# Mutations in a minibinder against an Aeromonas Hpt domain-containing protein

The target is an Hpt domain-containing protein from Aeromonas.

Target sequence: MSIHNKIMDIASTRDVFTSHPLPLLNKAFVIETLGGDERLIKTLLSQYLISTPAYEQALRTAIECEDWEAIASAAHSLRNSLLYFGSRYLEEKIIDLECAALHVAMIRNSAQPIDERAGVYVSLFSGAIMKLISALNIEIEQWLALIKNGREIFQ

Starting binder sequence: VEDRFEEIFEELRRRDPSPEFQIALALIRFLIREVRENDADDEVLEAVLRLMKILLAAGPRLSSPEERRRFYRYVVRVFGDFMRLVRRRRR

Computed backbone of the complex, before any changes:
Amino acid sequence: MSIHNKIMDIASTRDVFTSHPLPLLNKAFVIETLGGDERLIKTLLSQYLISTPAYEQALRTAIECEDWEAIASAAHSLRNSLLYFGSRYLEEKIIDLECAALHVAMIRNSAQPIDERAGVYVSLFSGAIMKLISALNIEIEQWLALIKNGREIFQ
Amino acid sequence: VEDRFEEIFEELRRRDPSPEFQIALALIRFLIREVRENDADDEVLEAVLRLMKILLAAGPRLSSPEERRRFYRYVVRVFGDFMRLVRRRRR
Repeated sequence: MSIHNKIMDIASTRDVFTSHPLPLLNKAFVIETLGGDERLIKTLLSQYLISTPAYEQALRTAIECEDWEAIASAAHSLRNSLLYFGSRYLEEKIIDLECAALHVAMIRNSAQPIDERAGVYVSLFSGAIMKLISALNIEIEQWLALIKNGREIFQ
Repeated sequence: VEDRFEEIFEELRRRDPSPEFQIALALIRFLIREVRENDADDEVLEAVLRLMKILLAAGPRLSSPEERRRFYRYVVRVFGDFMRLVRRRRR
């Protein structure tokens, strides 16, 4: 499978970068996982919001350095930080990023000429993933605020 | 007694830097604190923490990322179910 083909698909398909399913946060999944315990849910949301800036910065730094292995590693960490939220769409997109970055790294290590369009693709896709993470973080912050204000949101 | 739990948590924190383990550890730490605040015996709390240390250490033996993710989610769910039972007894 060619990264060139994915670059061509992205250039012709705006919807991948401008829309996503809503909501990204699967509240029912989180509630089921934590047994409906509101204090555990608060702890999960808070701990995630404390830890995610470091994973986002790692991805940002890897992109700036054009370090494809570091991009894949950062994507892997971001995906794992999300495992408790049931965000299937976002997890699948992060897996795609990780795979694309590893593919570019493998081409670079093979002593073959690197197609610079493959790097552009990975960089654009990384930016789209960061926008999705920002959207999820907003949903999490909103839910955390509702829980802290004592509103019933488990209906 | 407090320093015993913190020693165990510090050991666990160093063992696995992965985000899924650190999140699960934070949730378990919160559960232990909640059980202590509801007058549970410190010996019971210590035994539960030792059991959870064993359960969390089993994660590295799982060969697939999906099995690892399911395992840590299951561990946290078990503790959530336990805390629900503890809180129902307050009435």

All structures and outcomes here are computed predictions, with effects judged by scoring modelled interfaces rather than by experiment.

## Round 1: P19V

P19V, in the binder's helix 2, is inferior by the score to the starting design. Neither version docks in a reliable position, so no contact can explain the difference. The start remains the running best.

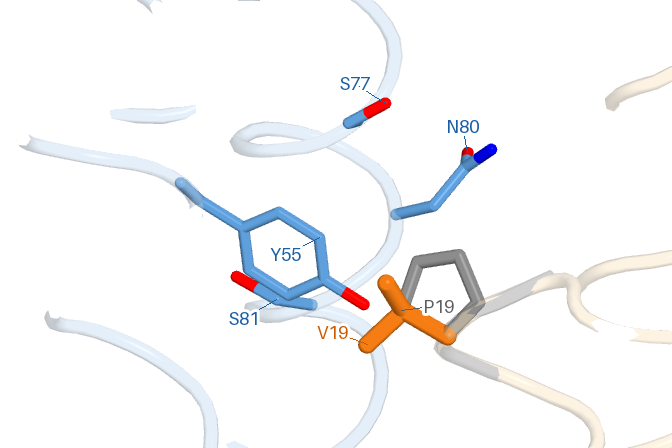
P19V near target Y55, S77, N80 and S81, with the old side chain gray, the new one orange and target residues blue. These views use one predicted model apiece and draw its polar contacts as dashes; the text follows the consensus of the predictions, so the two can differ.

## Round 2: R69A, Y72L and R73I

Together, R69A, Y72L and R73I are predicted to weaken binding. They remove two positive charges and an aromatic ring from the binder's helix 4. Docking remains uncertain, their effects cannot be separated, and none is kept.

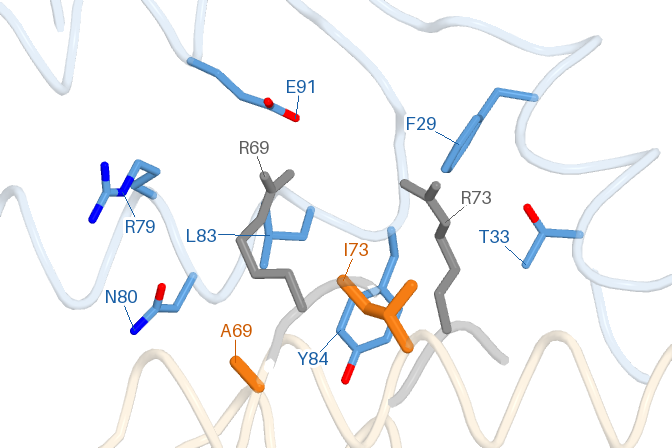
R69A and R73I with target F29, T33, R79, N80, L83, Y84 and E91.

## Round 3: P19L, A24S and L31Y

The combination of P19L, A24S and L31Y also scores as inferior to the start. Binder helix 2 trades a proline for leucine and gains two hydroxyl groups, but still finds no dependable placement. The set is dropped.

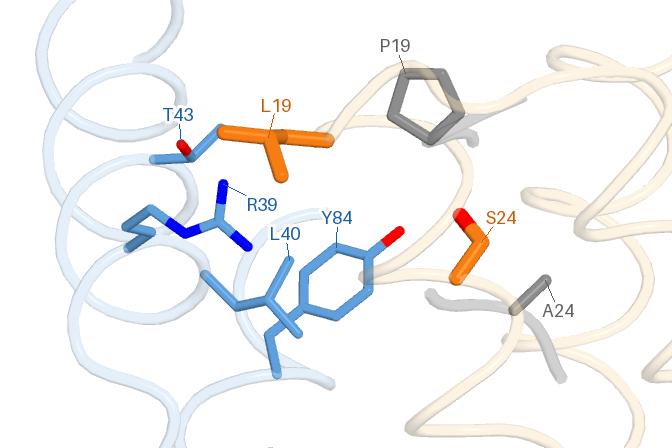
P19L and A24S near target R39, L40, T43 and Y84, with the old binder laid onto the new pose.

## Round 4: R73H

R73H is predicted to weaken binding and is discarded. A long, positive side chain on binder helix 4 becomes a shorter, mostly neutral ring. With the interface unresolved, the cause is unclear.

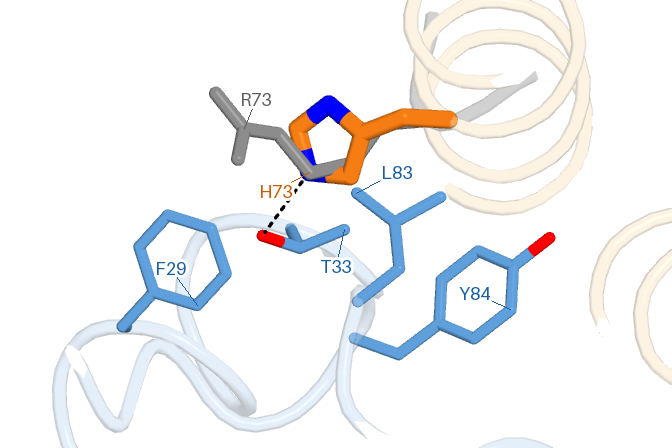
R73H with target F29, T33, L83 and Y84.

## Round 5: A26N, E66Y and R77H

A26N, E66Y and R77H give a design that is inferior by the score. The first adds an amide to binder helix 2, and the others replace charged side chains on helix 4. No trustworthy contacts emerge, and the start is retained.

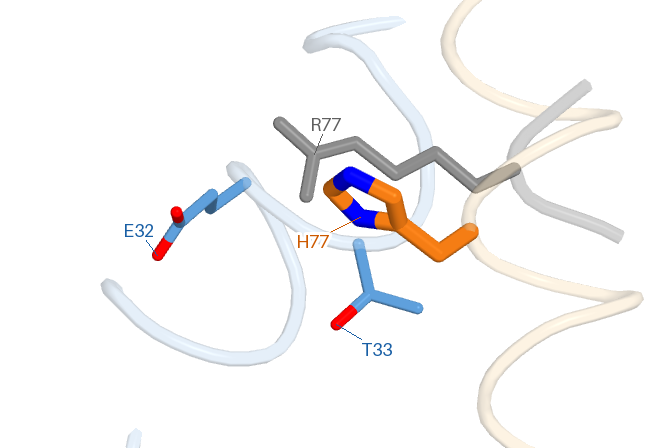
R77H beside target E32 and T33.

## Round 6: P65D

P65D is predicted to strengthen binding. The binder now docks confidently, and its D65, on helix 4, forms a salt bridge with target R79. Pairing these opposite charges plausibly helps fix the binder's orientation, although removing proline may also affect the helix. This design becomes the running best.

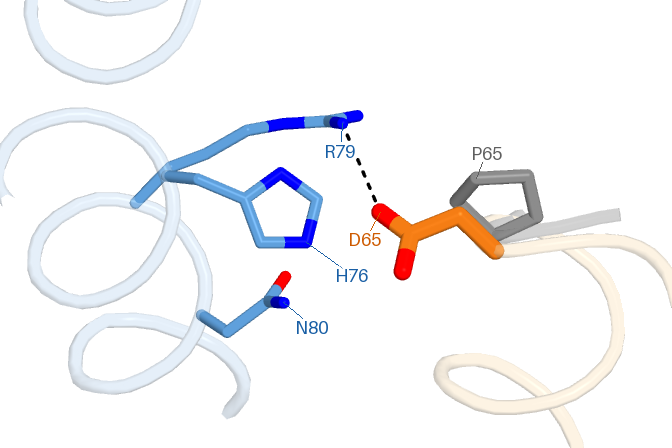
P65D with target H76, R79 and N80.

## Round 7: R77A

By the score, R77A is inferior to the running best. Binder R77, on helix 4, hydrogen-bonds to the backbone of target E32, which the methyl group of alanine cannot do. The variant loses its defined placement, suggesting that this bond helps hold it. Arginine stays.

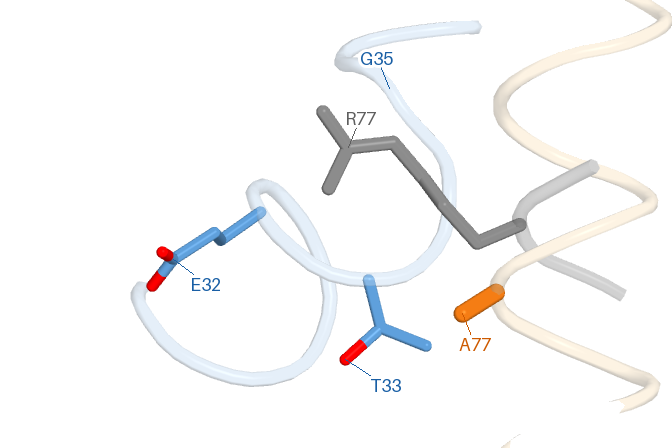
R77A with target E32, T33 and G35.

## Round 8: L27Q

L27Q is predicted to weaken binding greatly. Binder L27, on helix 2, rests against target L40, T43 and L44, a largely nonpolar helical surface. With glutamine, the docking becomes unreliable. The likely reason is that a polar amide is costly to bury where hydrogen-bond partners are scarce. The mutation is rejected.

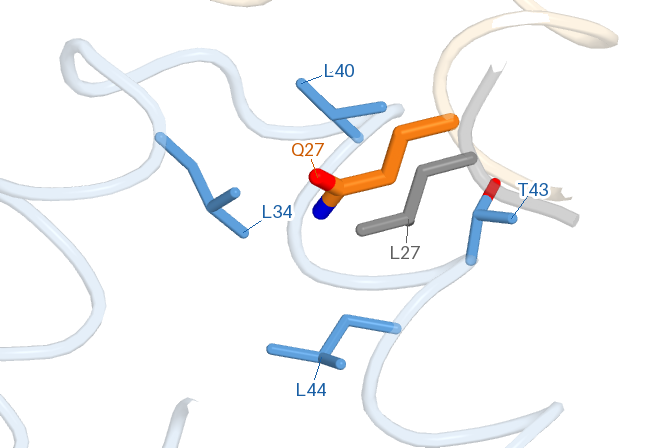
L27Q with target L34, L40, T43 and L44, with the variant laid onto the earlier design's pose.

## Round 9: P17S, F30L and R69A

The set P17S, F30L and R69A is far inferior by the score. In the running best, the binder's loop residue P17 only grazes target Y55, while its F30 lies against target R39, L40 and T43. Binder R69 contacts target R79 and L83, hydrogen-bonds to N80 and forms a salt bridge with E91. The variant has no settled pose, and the loss cannot be assigned to any one mutation. All three are dropped.

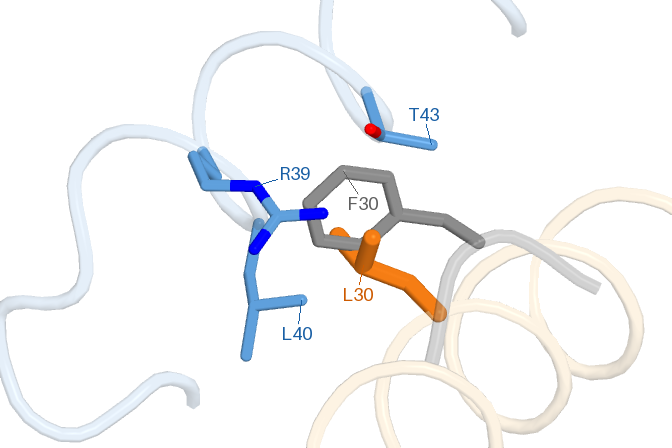
F30L with target R39, L40 and T43.

## Round 10: Y72F

A large weakening of binding is predicted for Y72F. Binder Y72, on helix 4, makes only light contact with target L83 and Y84, yet removing its hydroxyl leaves the docking uncertain. The contacts do not explain an effect of this size. Tyrosine is retained.

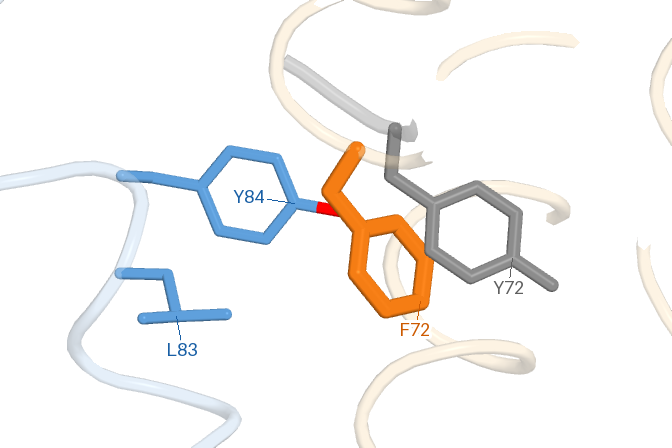
Y72F beside target L83 and Y84.

## Round 11: R69V

R69V leaves predicted binding about unchanged. Valine gives up the binder arginine's bonds to target N80 and E91, but also removes a positive charge from beside target R79, and it packs against target L83 and Y84. Binder D65 gains a hydrogen bond and packing with target N80, while binder P19 and V76 lose contact with target N80 and Y84, respectively. These gains and losses appear to cancel, and the running best keeps R69.

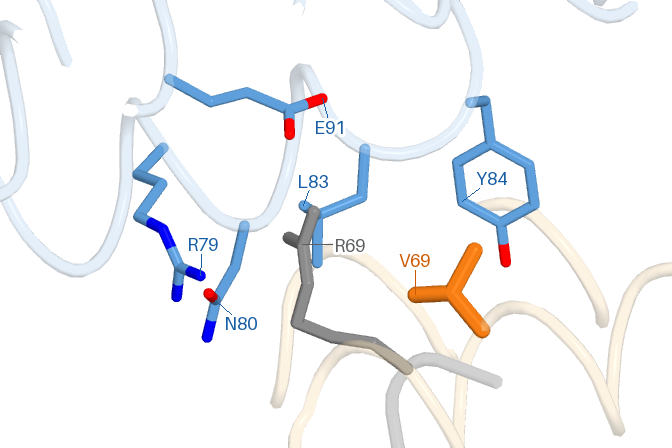
R69V with target R79, N80, L83, Y84 and E91.

## Round 12: G80A

G80A is superior by the score and is carried forward. Glycine at this position of binder helix 4 scarcely reaches target L40, whereas alanine packs against target L34. The added methyl probably fills a small nonpolar space. Alanine also favors helices more than glycine does, which may contribute.

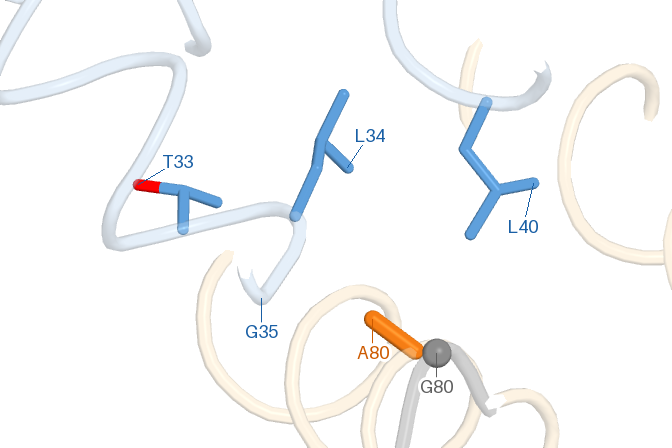
G80A with target T33, L34, G35 and L40.

## Round 13: F79I

F79I is predicted to strengthen binding further. Binder F79, on helix 4, has no persistent contact with the target, but isoleucine meets target L40. Binder Y72 and V76 also gain packing against target Y84 and L34, respectively. In exchange, binder I23 loses target S81, and binder R84 loses its packing and backbone hydrogen bond with target G35.

The smaller, branched side chain may let helix 4 settle more closely onto the nonpolar surface. I79 joins D65 and A80 in the running best.

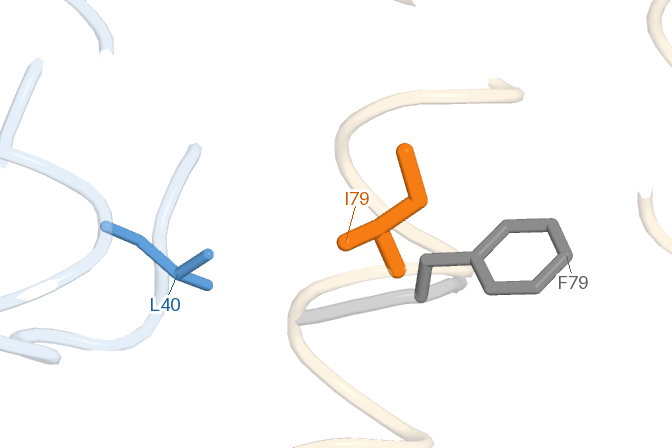
F79I beside target L40.

## Round 14: Q22F

Q22F is about level with the running best by the score. On binder helix 2, glutamine only brushes target Q47, whereas phenylalanine lies against target Q47 and S51, and binder I23 gains contact with target Y48. The ring's partners are polar, which may be why the extra packing brings no clear benefit. It is not adopted.

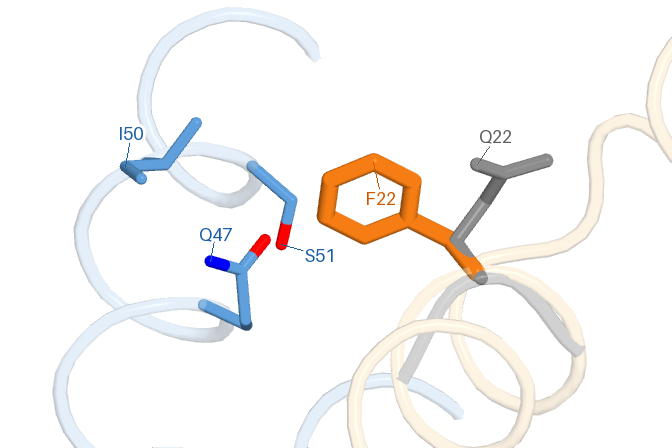
Q22F with target Q47, I50 and S51.

## Round 15: A24L, F30L and R84K

Stronger binding is predicted for A24L, F30L and R84K together. Their own contacts hardly change: binder position 24 still grazes target Y84, position 30 still packs against target R39 and L40, and position 84 still just reaches target G35.

The differences lie elsewhere. Binder P19 moves from target S77 and N80 to S51, binder E20 gains packing with target L83 and Y84, and binder Y72 loses contact with target Y84. A small reseating of the helices may account for the gain, but no mutation can be credited alone. F30L, part of the unfavorable set in round 9, is tolerated in this background. All three are carried forward.

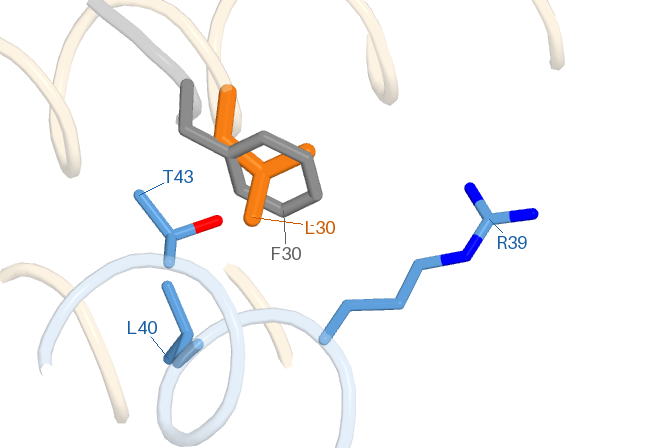
F30L with target R39, L40 and T43.

## Round 16: L27N

L27N is far inferior by the score and is rejected. Asparagine keeps none of the binder leucine's steady contacts with target L40, T43 and L44, and the pose shifts. Binder E20, A26 and E34 also lose their packing against target L83, Q47 and R39, respectively. Both glutamine and asparagine are thus heavily penalized here, suggesting that this patch needs a nonpolar partner.

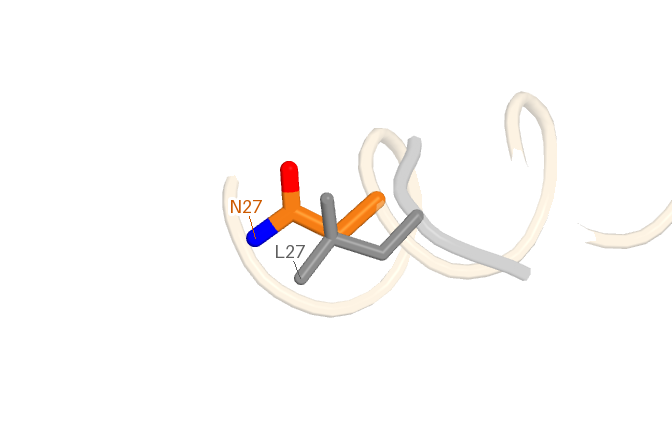
L27N, with the old binder laid onto the new pose and no target residue close enough to be drawn.

## The final design

The best design overall comes from round 15 and carries A24L, F30L, P65D, F79I, G80A and R84K. It is far superior to the start by the score, and its predicted interface is confident.

Final binder sequence: VEDRFEEIFEELRRRDPSPEFQILLALIRLLIREVRENDADDEVLEAVLRLMKILLAAGPRLSSDEERRRFYRYVVRVIADFMKLVRRRRR

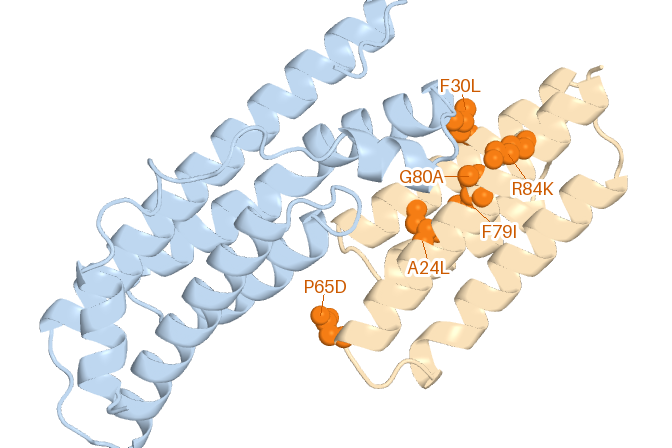
The whole final complex, with the target pale blue, the binder pale orange and side chains that differ from the start as orange spheres.

## What the predictions favor against this target

The predictions favor a nonpolar center supplied by binder helices 2 and 4. On helix 2, L27 covers target L40, T43 and L44, flanked by L30 on target R39 and L40 and by I23 on target L44, Q47, Y48 and Y84. Binder P19 and E20 extend the contact toward target Y55 and the L83–Y84 loop. On helix 4, Y72 and V76 meet that loop, A80 meets target L34, and M83 meets target D37 and L40. Alanine is preferred to glycine at binder position 80, and isoleucine to phenylalanine at 79.

Around this center, the models favor complementary polar groups. Aspartate at binder position 65, near target H76, R79 and N80, is the change that first gives a defined pose. Binder E34, R69 and R87 form salt bridges with target R39, E91 and D37, respectively, and binder R73 hydrogen-bonds to the backbone of target L83. Binder position 69 accepts valine about as well as arginine, and an aromatic ring at 22 adds no clear benefit.

The changes to avoid, according to the predictions, are a polar amide at binder position 27, removal of the hydroxyl from binder Y72, and shortening binder R77 to alanine.